# Editing a nanobody against Cmr5

The target is the CRISPR type III-B/RAMP module-associated protein Cmr5.

Target sequence: MSKLAELFENEAIKDFGKALRRALRIGEDYSSLVELEYVESKEQFVEAIKRFLRRYETLAKKGYKGKPLTRPKETSLVELMRLVDEYGVKLVRSALISYTLVKGGEENE

Starting nanobody, numbered sequentially along the chain: QVQLVESGGGVVQTGDSLMLSCTVSGHPVEYLAIGWFRQTPRKQREFVAAISAFGIRTIYGNSVKGRFTVSRDNAKNMVYLRMNSLKPEDTAVYFCAVLKGLYDGGIDPDDVDYWGQGTQVTVSS

Co-folded model of the target and the binder:
């Protein structure tokens, strides 16, 4: 199994990927994906995630169809940082972006 | 391994203020969710306050809202609980804890990863 395929099975990748997907679909938050695509260091990755979580908090409180949006778990954030240390930032960002655009949106068949 | 050490407890009078500190070692506190809990003589554990990773969210228990403030110093790797307008009912052992998550409906004690050892706060009449 490829390293990317292993990351797709990781619960933190799924958790953040689903949150990014909700932000994109409901909040039209294209900025988070663009920022992730250009990160090249752990520091840039952390800042991109921090900005995403700040935007997401506003969206989550606002909600959708009368329901607040599910937030990523705090343990998922810790795991993402561990994954960056183990796999490198480029592979982790690729897993998040791919999950958001492909797995989260096109798995209904 | 993450370790938590509380400090700043003591005996104070009704109406006083006190600040508790939680020193976190073994992990940058910036990426952690940290909560404060307290335990009365009957061993009830009550949620007091929490601060999320990056400080984006703070949550307070109803009995302390408006009186207590949680904050963080990432450079010192510390979390603080500032307690104002203390009452005898605030007498307890206070624990800091690493949380697995923060939920809109409150903090479940079962969602704690690590507990500190606690510090005693006693508020006299």

All structures and effects on binding described here come from calculation, and none has been measured in an experiment.

## 1. Phe54Glu

Phe54Glu, in the nanobody's CDR2, gives a far poorer predicted binder than the starting design. The original ring lies against Val46, Lys50, Leu53 and Leu77 of the target, a largely hydrophobic patch of helical surface. With glutamate, the complex can no longer be modelled reliably. Putting a carboxylate among those aliphatic groups is probably costly, even with Lys50 nearby. The starting design remains the template, the best design so far and the one on which the next mutant is built.

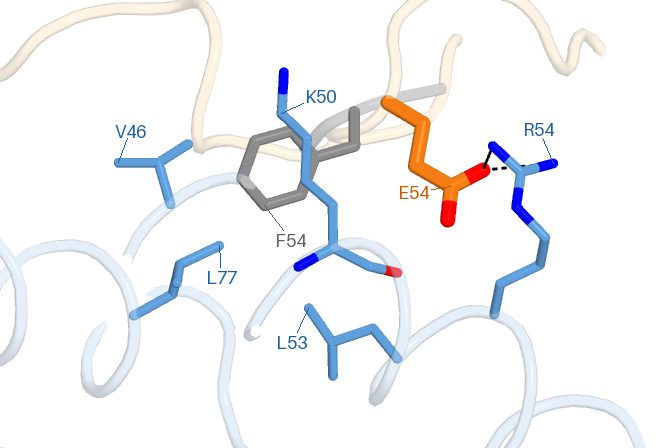
Phe54Glu with target Val46, Lys50, Leu53, Arg54 and Leu77, showing the old side chain in gray, the new one in orange and the target's residues in blue. Here and below, any dashes link polar atoms that lie close in one sampled model; the text follows the consensus of the predictions, so the two can differ.

## 2. Phe54Trp

With Phe54Trp, the nanobody is expected to be a stronger binder. Tryptophan keeps the phenylalanine's contacts with target Val46, Lys50, Leu53 and Leu77, and also reaches Ile49. In CDR3, the nanobody's Leu102 now rests against target Glu74. The broader indole seems to cover the hydrophobic patch more completely, and this mutant becomes the template.

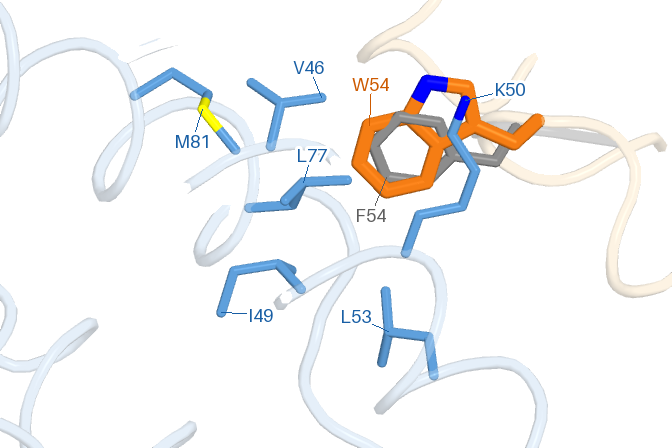
Phe54Trp among target Val46, Ile49, Lys50, Leu53, Leu77 and Met81.

## 3. Ile107Val

The calculation favors Ile107Val, which removes a single methyl group from CDR3. Neither isoleucine nor valine makes lasting contact with the target, so the contacts do not explain the gain. Val107 is carried forward alongside Trp54.

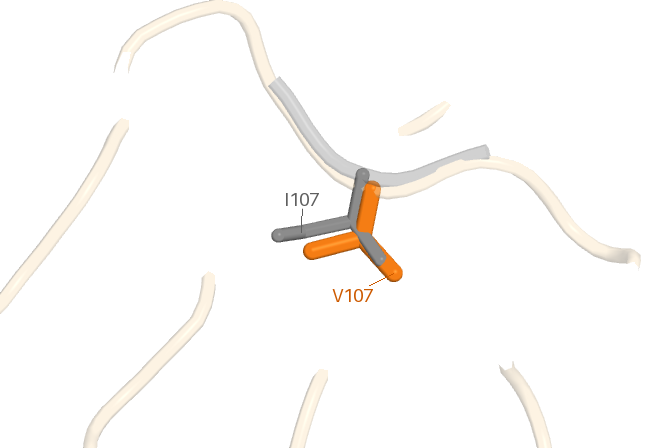
Ile107Val, with no target residue close enough to be drawn.

## 4. Ser52Lys

Ser52Lys, in CDR2, is strongly disfavored by the calculation. The serine only grazes target Glu74, and lysine might seem a natural partner for that carboxylate, but the mutant has no dependable binding mode. A long side chain may simply lack room here, whatever its charge. The template keeps Ser52.

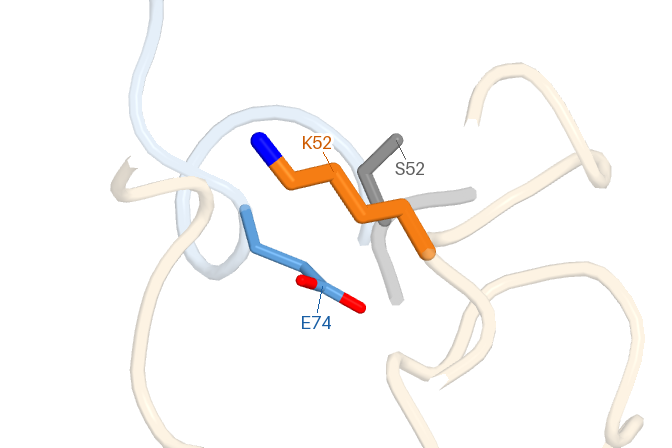
Ser52Lys beside target Glu74.

## 5. Leu99Tyr

The CDR3 edit Leu99Tyr produces a much poorer predicted binder. Leucine lies at the margin of the interface, brushing target Glu74 and Thr75, and with tyrosine the nanobody cannot be placed with any certainty. Such light contacts hardly account for so large a loss. The ring may disturb the loop, whose next residue, Lys100, hydrogen-bonds to the target backbone. Leu99 stays.

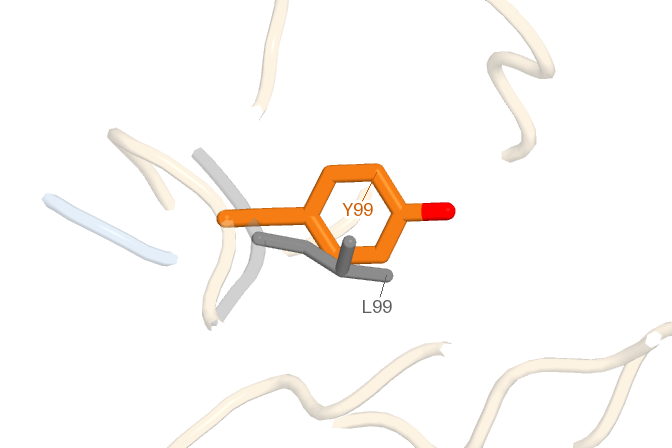
Leu99Tyr laid onto the earlier design's pose, with no target residue near enough to show.

## 6. Glu30Asp

Glu30Asp leaves predicted binding essentially unchanged. This CDR1 glutamate just skims target Val46, and the shorter aspartate has no persistent contact at all. A glancing encounter between an acidic side chain and a valine is presumably worth little. The edit is not adopted.

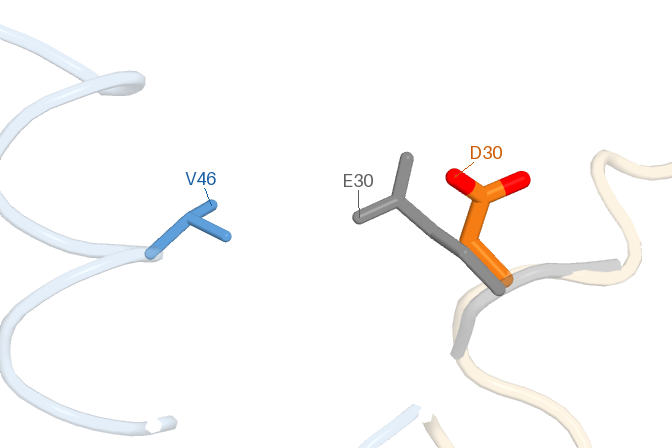
Glu30Asp near target Val46.

## 7. Lys100Tyr

The Lys100Tyr mutant is expected to be a far weaker binder. In the template, this CDR3 lysine lies against target Thr75, and its backbone hydrogen-bonds to the backbone of Glu74 and Thr75. Tyrosine could in principle make the same bonds, yet no trustworthy complex emerges. Main-chain pairing demands a close, well-aligned approach, which a flexible lysine may allow and a rigid ring obstruct. Lys100 is retained.

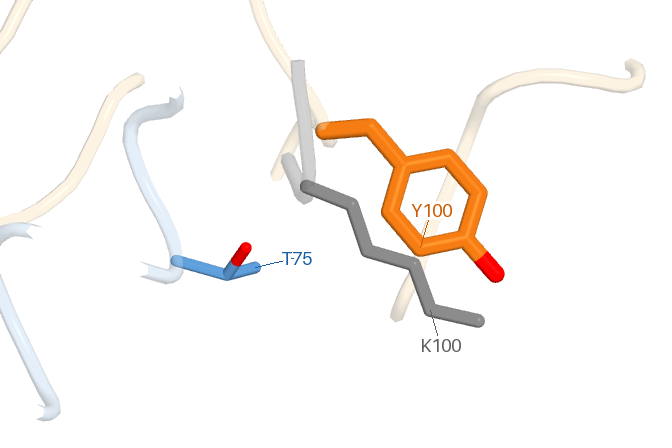
Lys100Tyr next to target Thr75.

## 8. Ala33Gly

Ala33Gly, in CDR1, makes a better predicted binder. Alanine presses against target Glu74, whereas glycine forms a backbone hydrogen bond to it. Two interactions of the starting design that the template lacks also return: the bond from the nanobody's Ala53 backbone to Glu74, and the salt bridge from its Asp104 to target Arg71. Removing the methyl group probably lets Glu74 settle against the main chain of both CDR1 and CDR2. Gly33 joins the template.

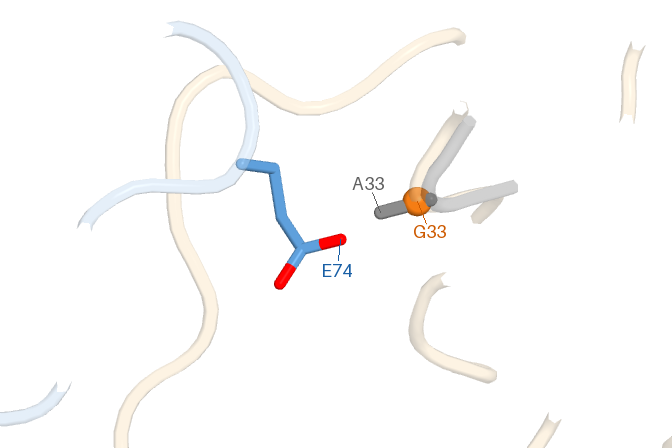
Ala33Gly beside target Glu74.

## 9. Trp54Leu

Trp54Leu is disfavored by the calculation. Leucine still touches target Lys50 and Leu77, but gives up the tryptophan's contacts with Val46, Ile49 and Leu53. Although the nanobody's Ala53 now meets Leu77, its Gly33 loses the bond to Glu74, its Ile56 loses contact with Glu57, and its Asp104 comes close to that similarly charged glutamate. Hydrophobicity alone appears insufficient, and the patch seems to need the breadth of an aromatic ring. The template keeps Trp54.

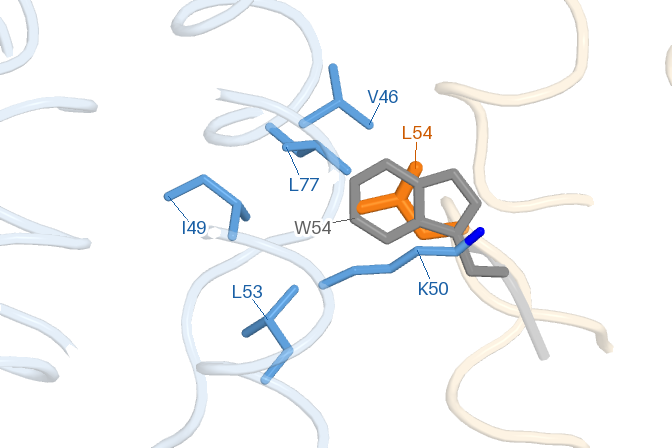
Trp54Leu with target Val46, Ile49, Lys50, Leu53 and Leu77.

## 10. Gly101Asp

Gly101Asp in CDR3 is expected to give a stronger binder. Glycine makes only a faint contact with target Glu74, while aspartate lies against Lys73, in the loop just before it. An acidic group may suit that basic neighbor, although the model shows packing and no salt bridge. Replacing glycine could also stiffen CDR3. This mutant is the new template.

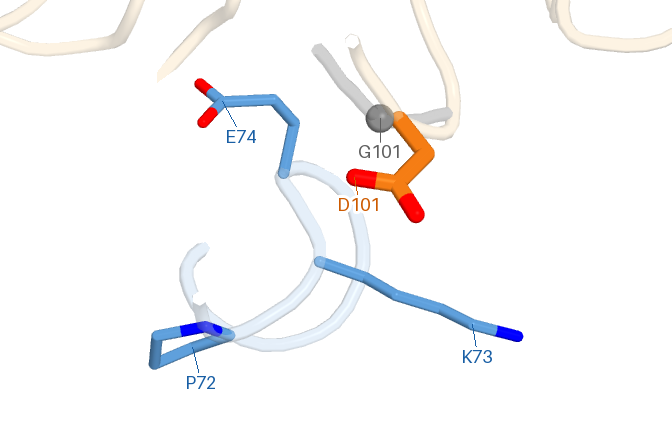
Gly101Asp alongside target Pro72, Lys73 and Glu74.

## 11. Tyr103Gly

The calculation is about indifferent to Tyr103Gly. Neither residue engages the target consistently, which probably explains why an entire aromatic side chain can be removed from CDR3 with so little effect. With nothing gained, Tyr103 stays in the template.

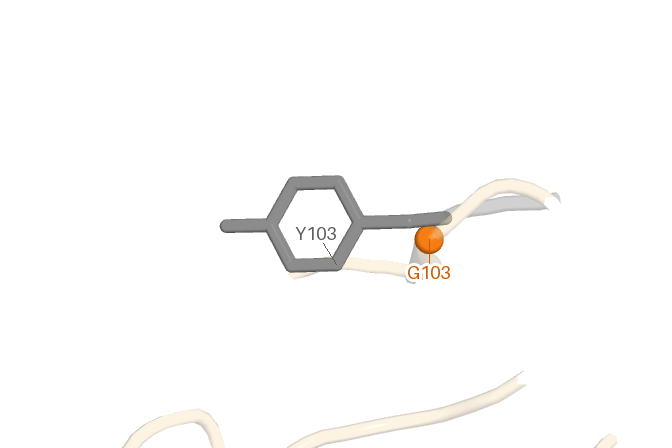
Tyr103Gly, with no target residue within drawing distance.

## 12. Gly33Phe

A far poorer predicted binder results from Gly33Phe. The template's glycine offers its backbone to target Glu74, and with phenylalanine there is no convincing model of the complex. Since even alanine does less well than glycine here, the likely problem is that a ring takes up the space Glu74 needs. Gly33 is kept.

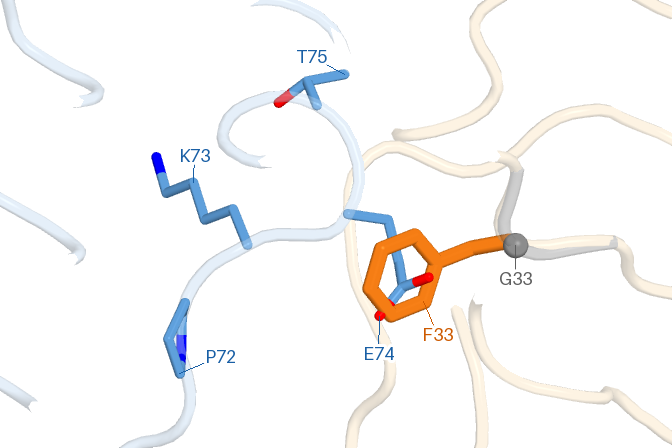
Gly33Phe laid onto the earlier design's pose, with target Pro72, Lys73, Glu74 and Thr75.

## 13. Ser52Ala

Ser52Ala is expected to be a weaker binder than the template. Both serine and alanine touch target Glu74 only lightly, so the contacts offer no explanation. The hydroxyl may help shape CDR2 or provide a polar setting for the glutamate. Smallness by itself does not seem to be enough, and serine stays.

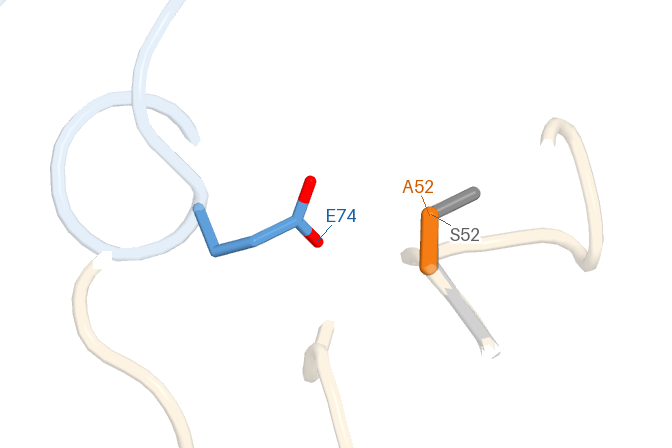
Ser52Ala close to target Glu74.

## 14. Ser52Arg

The calculation heavily disfavors Ser52Arg. In place of serine's slight contact with target Glu74, arginine leaves the binding mode unresolved, just as lysine does. Any attraction to the glutamate is apparently outweighed by the difficulty of fitting a long side chain. The template is unchanged.

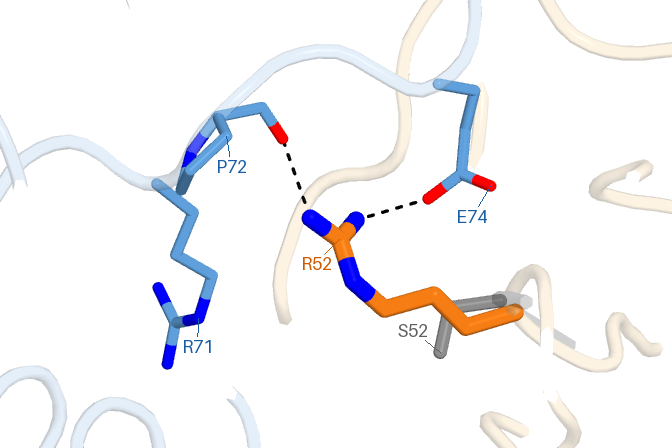
Ser52Arg with target Arg71, Pro72 and Glu74.

## 15. Ser52Gln

With Ser52Gln, the nanobody is a much poorer predicted binder. Glutamine does engage target Glu74 more than serine does, lying against it and forming a hydrogen bond. However, the nanobody's Asp104 now sits near target Glu57, bringing like charges together. The larger side chain may nudge the partners out of their preferred fit, and an added hydrogen bond is no guarantee of improvement. Ser52 remains, having outperformed both smaller and larger replacements.

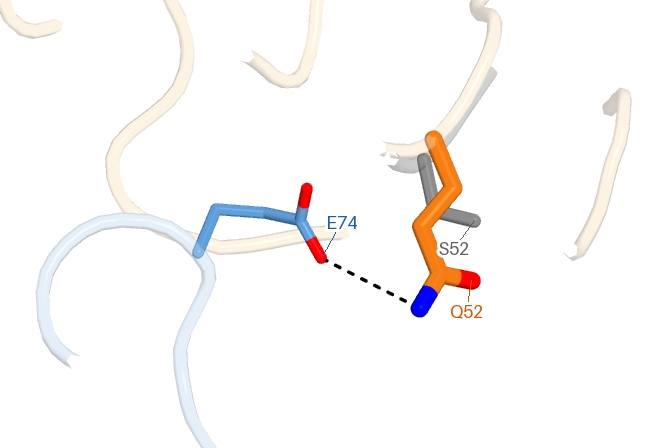
Ser52Gln next to target Glu74.

## 16. Ile56Asn

Ile56Asn, in CDR2, is expected to make a far weaker binder. Isoleucine nestles against target Leu53, Arg54 and Glu57, whereas asparagine merely brushes them, and the nanobody's Tyr31 loses its contact with Val46. Although Arg54 and Glu57 are charged, their aliphatic stems probably combine with Leu53 to form a surface better suited to a hydrophobic partner. Ile56 is retained.

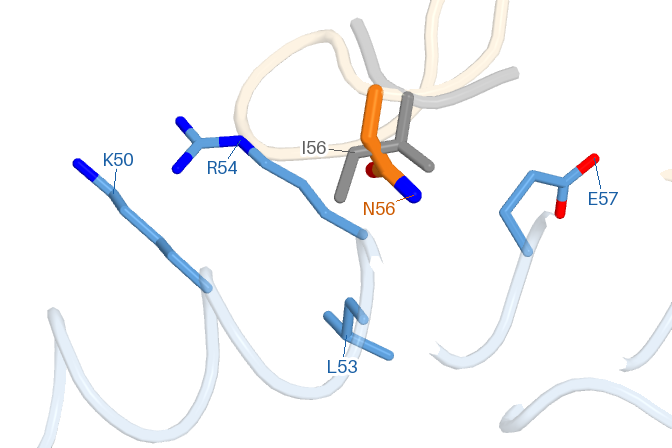
Ile56Asn with target Lys50, Leu53, Arg54 and Glu57.

## 17. Asp104Tyr

The CDR3 mutant Asp104Tyr is a poorer predicted binder. Aspartate forms a salt bridge with Arg71 in the target's loop, and tyrosine finds no stable contact to replace it. The acid may be especially useful because the nanobody's own Arg57 also lies close to Arg71, and a negative charge could ease their repulsion. The template keeps Asp104.

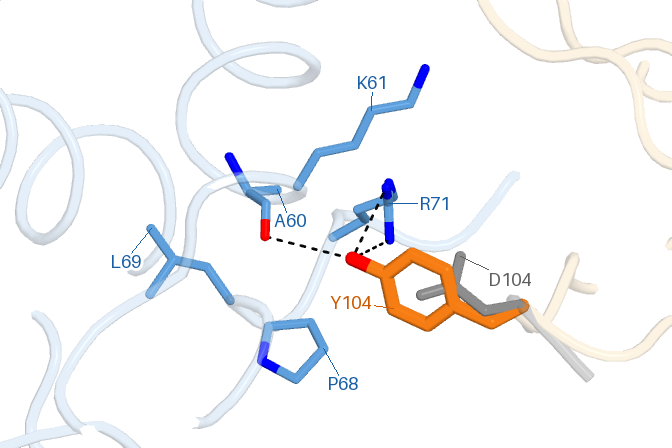
Asp104Tyr with target Ala60, Lys61, Pro68, Leu69 and Arg71.

## 18. Ile56Ser

Ile56Ser is sharply disfavored by the calculation. Serine maintains none of the isoleucine's contacts with target Leu53, Arg54 and Glu57, and the losses spread across the interface. The nanobody's Tyr31 parts from Val46, its Gly33 and Leu102 lose their interactions with Glu74, and its Asp104 approaches the like charge of Glu57. Taken with the asparagine result, this suggests that hydrophobic bulk here helps seat the whole nanobody. The edit is discarded.

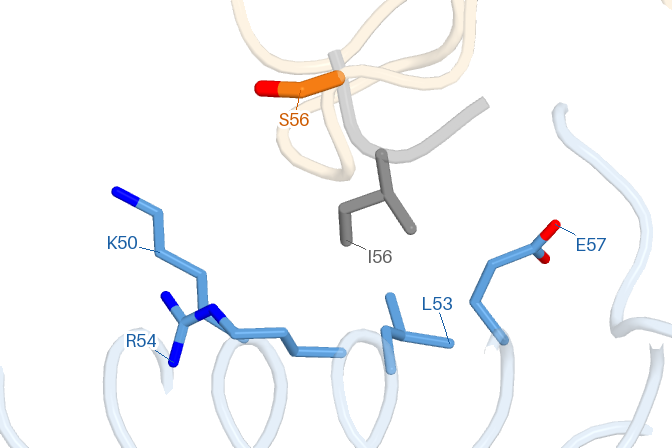
Ile56Ser with target Lys50, Leu53, Arg54 and Glu57.

## The final design and what Cmr5 wants

The best design is the template established by mutant 10, carrying Ala33Gly, Phe54Trp, Gly101Asp and Ile107Val. It is a far better predicted binder than the starting nanobody, and its interface is modelled with confidence.

Final sequence: QVQLVESGGGVVQTGDSLMLSCTVSGHPVEYLGIGWFRQTPRKQREFVAAISAWGIRTIYGNSVKGRFTVSRDNAKNMVYLRMNSLKPEDTAVYFCAVLKDLYDGGVDPDDVDYWGQGTQVTVSS

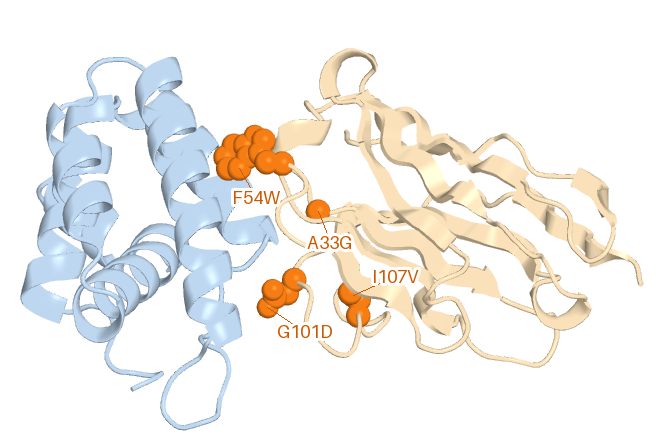
The whole final complex, with the target in pale blue, the nanobody in pale orange and the side chains that differ from the start as orange spheres.

On the target's helical face, the predictions favor broad hydrophobic coverage. Nanobody position 54 does best with a large aromatic spanning target Val46, Ile49, Lys50, Leu53 and Leu77, and position 56 prefers isoleucine to smaller polar residues against Leu53, Arg54 and Glu57. The nanobody's Tyr31 extends the covered surface over Val46 and Met81, and its His27 meets Val78, though neither is tested by an edit.

Around target Glu74 and Thr75, the predictions favor a close approach of the main chain. The nanobody's Gly33, Ala53 and Lys100 all hydrogen-bond through their backbones here, with Leu102 lying against Glu74. The calculation prefers glycine at 33 and a small, polar serine at 52, and it favors keeping Leu99 and Lys100 over tyrosine.

Along the target's basic loop, the favored side chains are acidic, with nanobody Asp101 against Lys73 and Asp104 paired with Arg71. The nanobody's Arg57, also untested, adds a salt bridge to the helical Glu57. Val107 is favored for reasons the contacts do not reveal, while the edits at 30 and 103 make little difference.

The predictions argue against a smaller or acidic side chain at 54, small polar residues at 56, and loss of the acid at 104. They also warn against adding bulk around target Glu74, even when the new side chain offers a complementary charge or an extra hydrogen bond.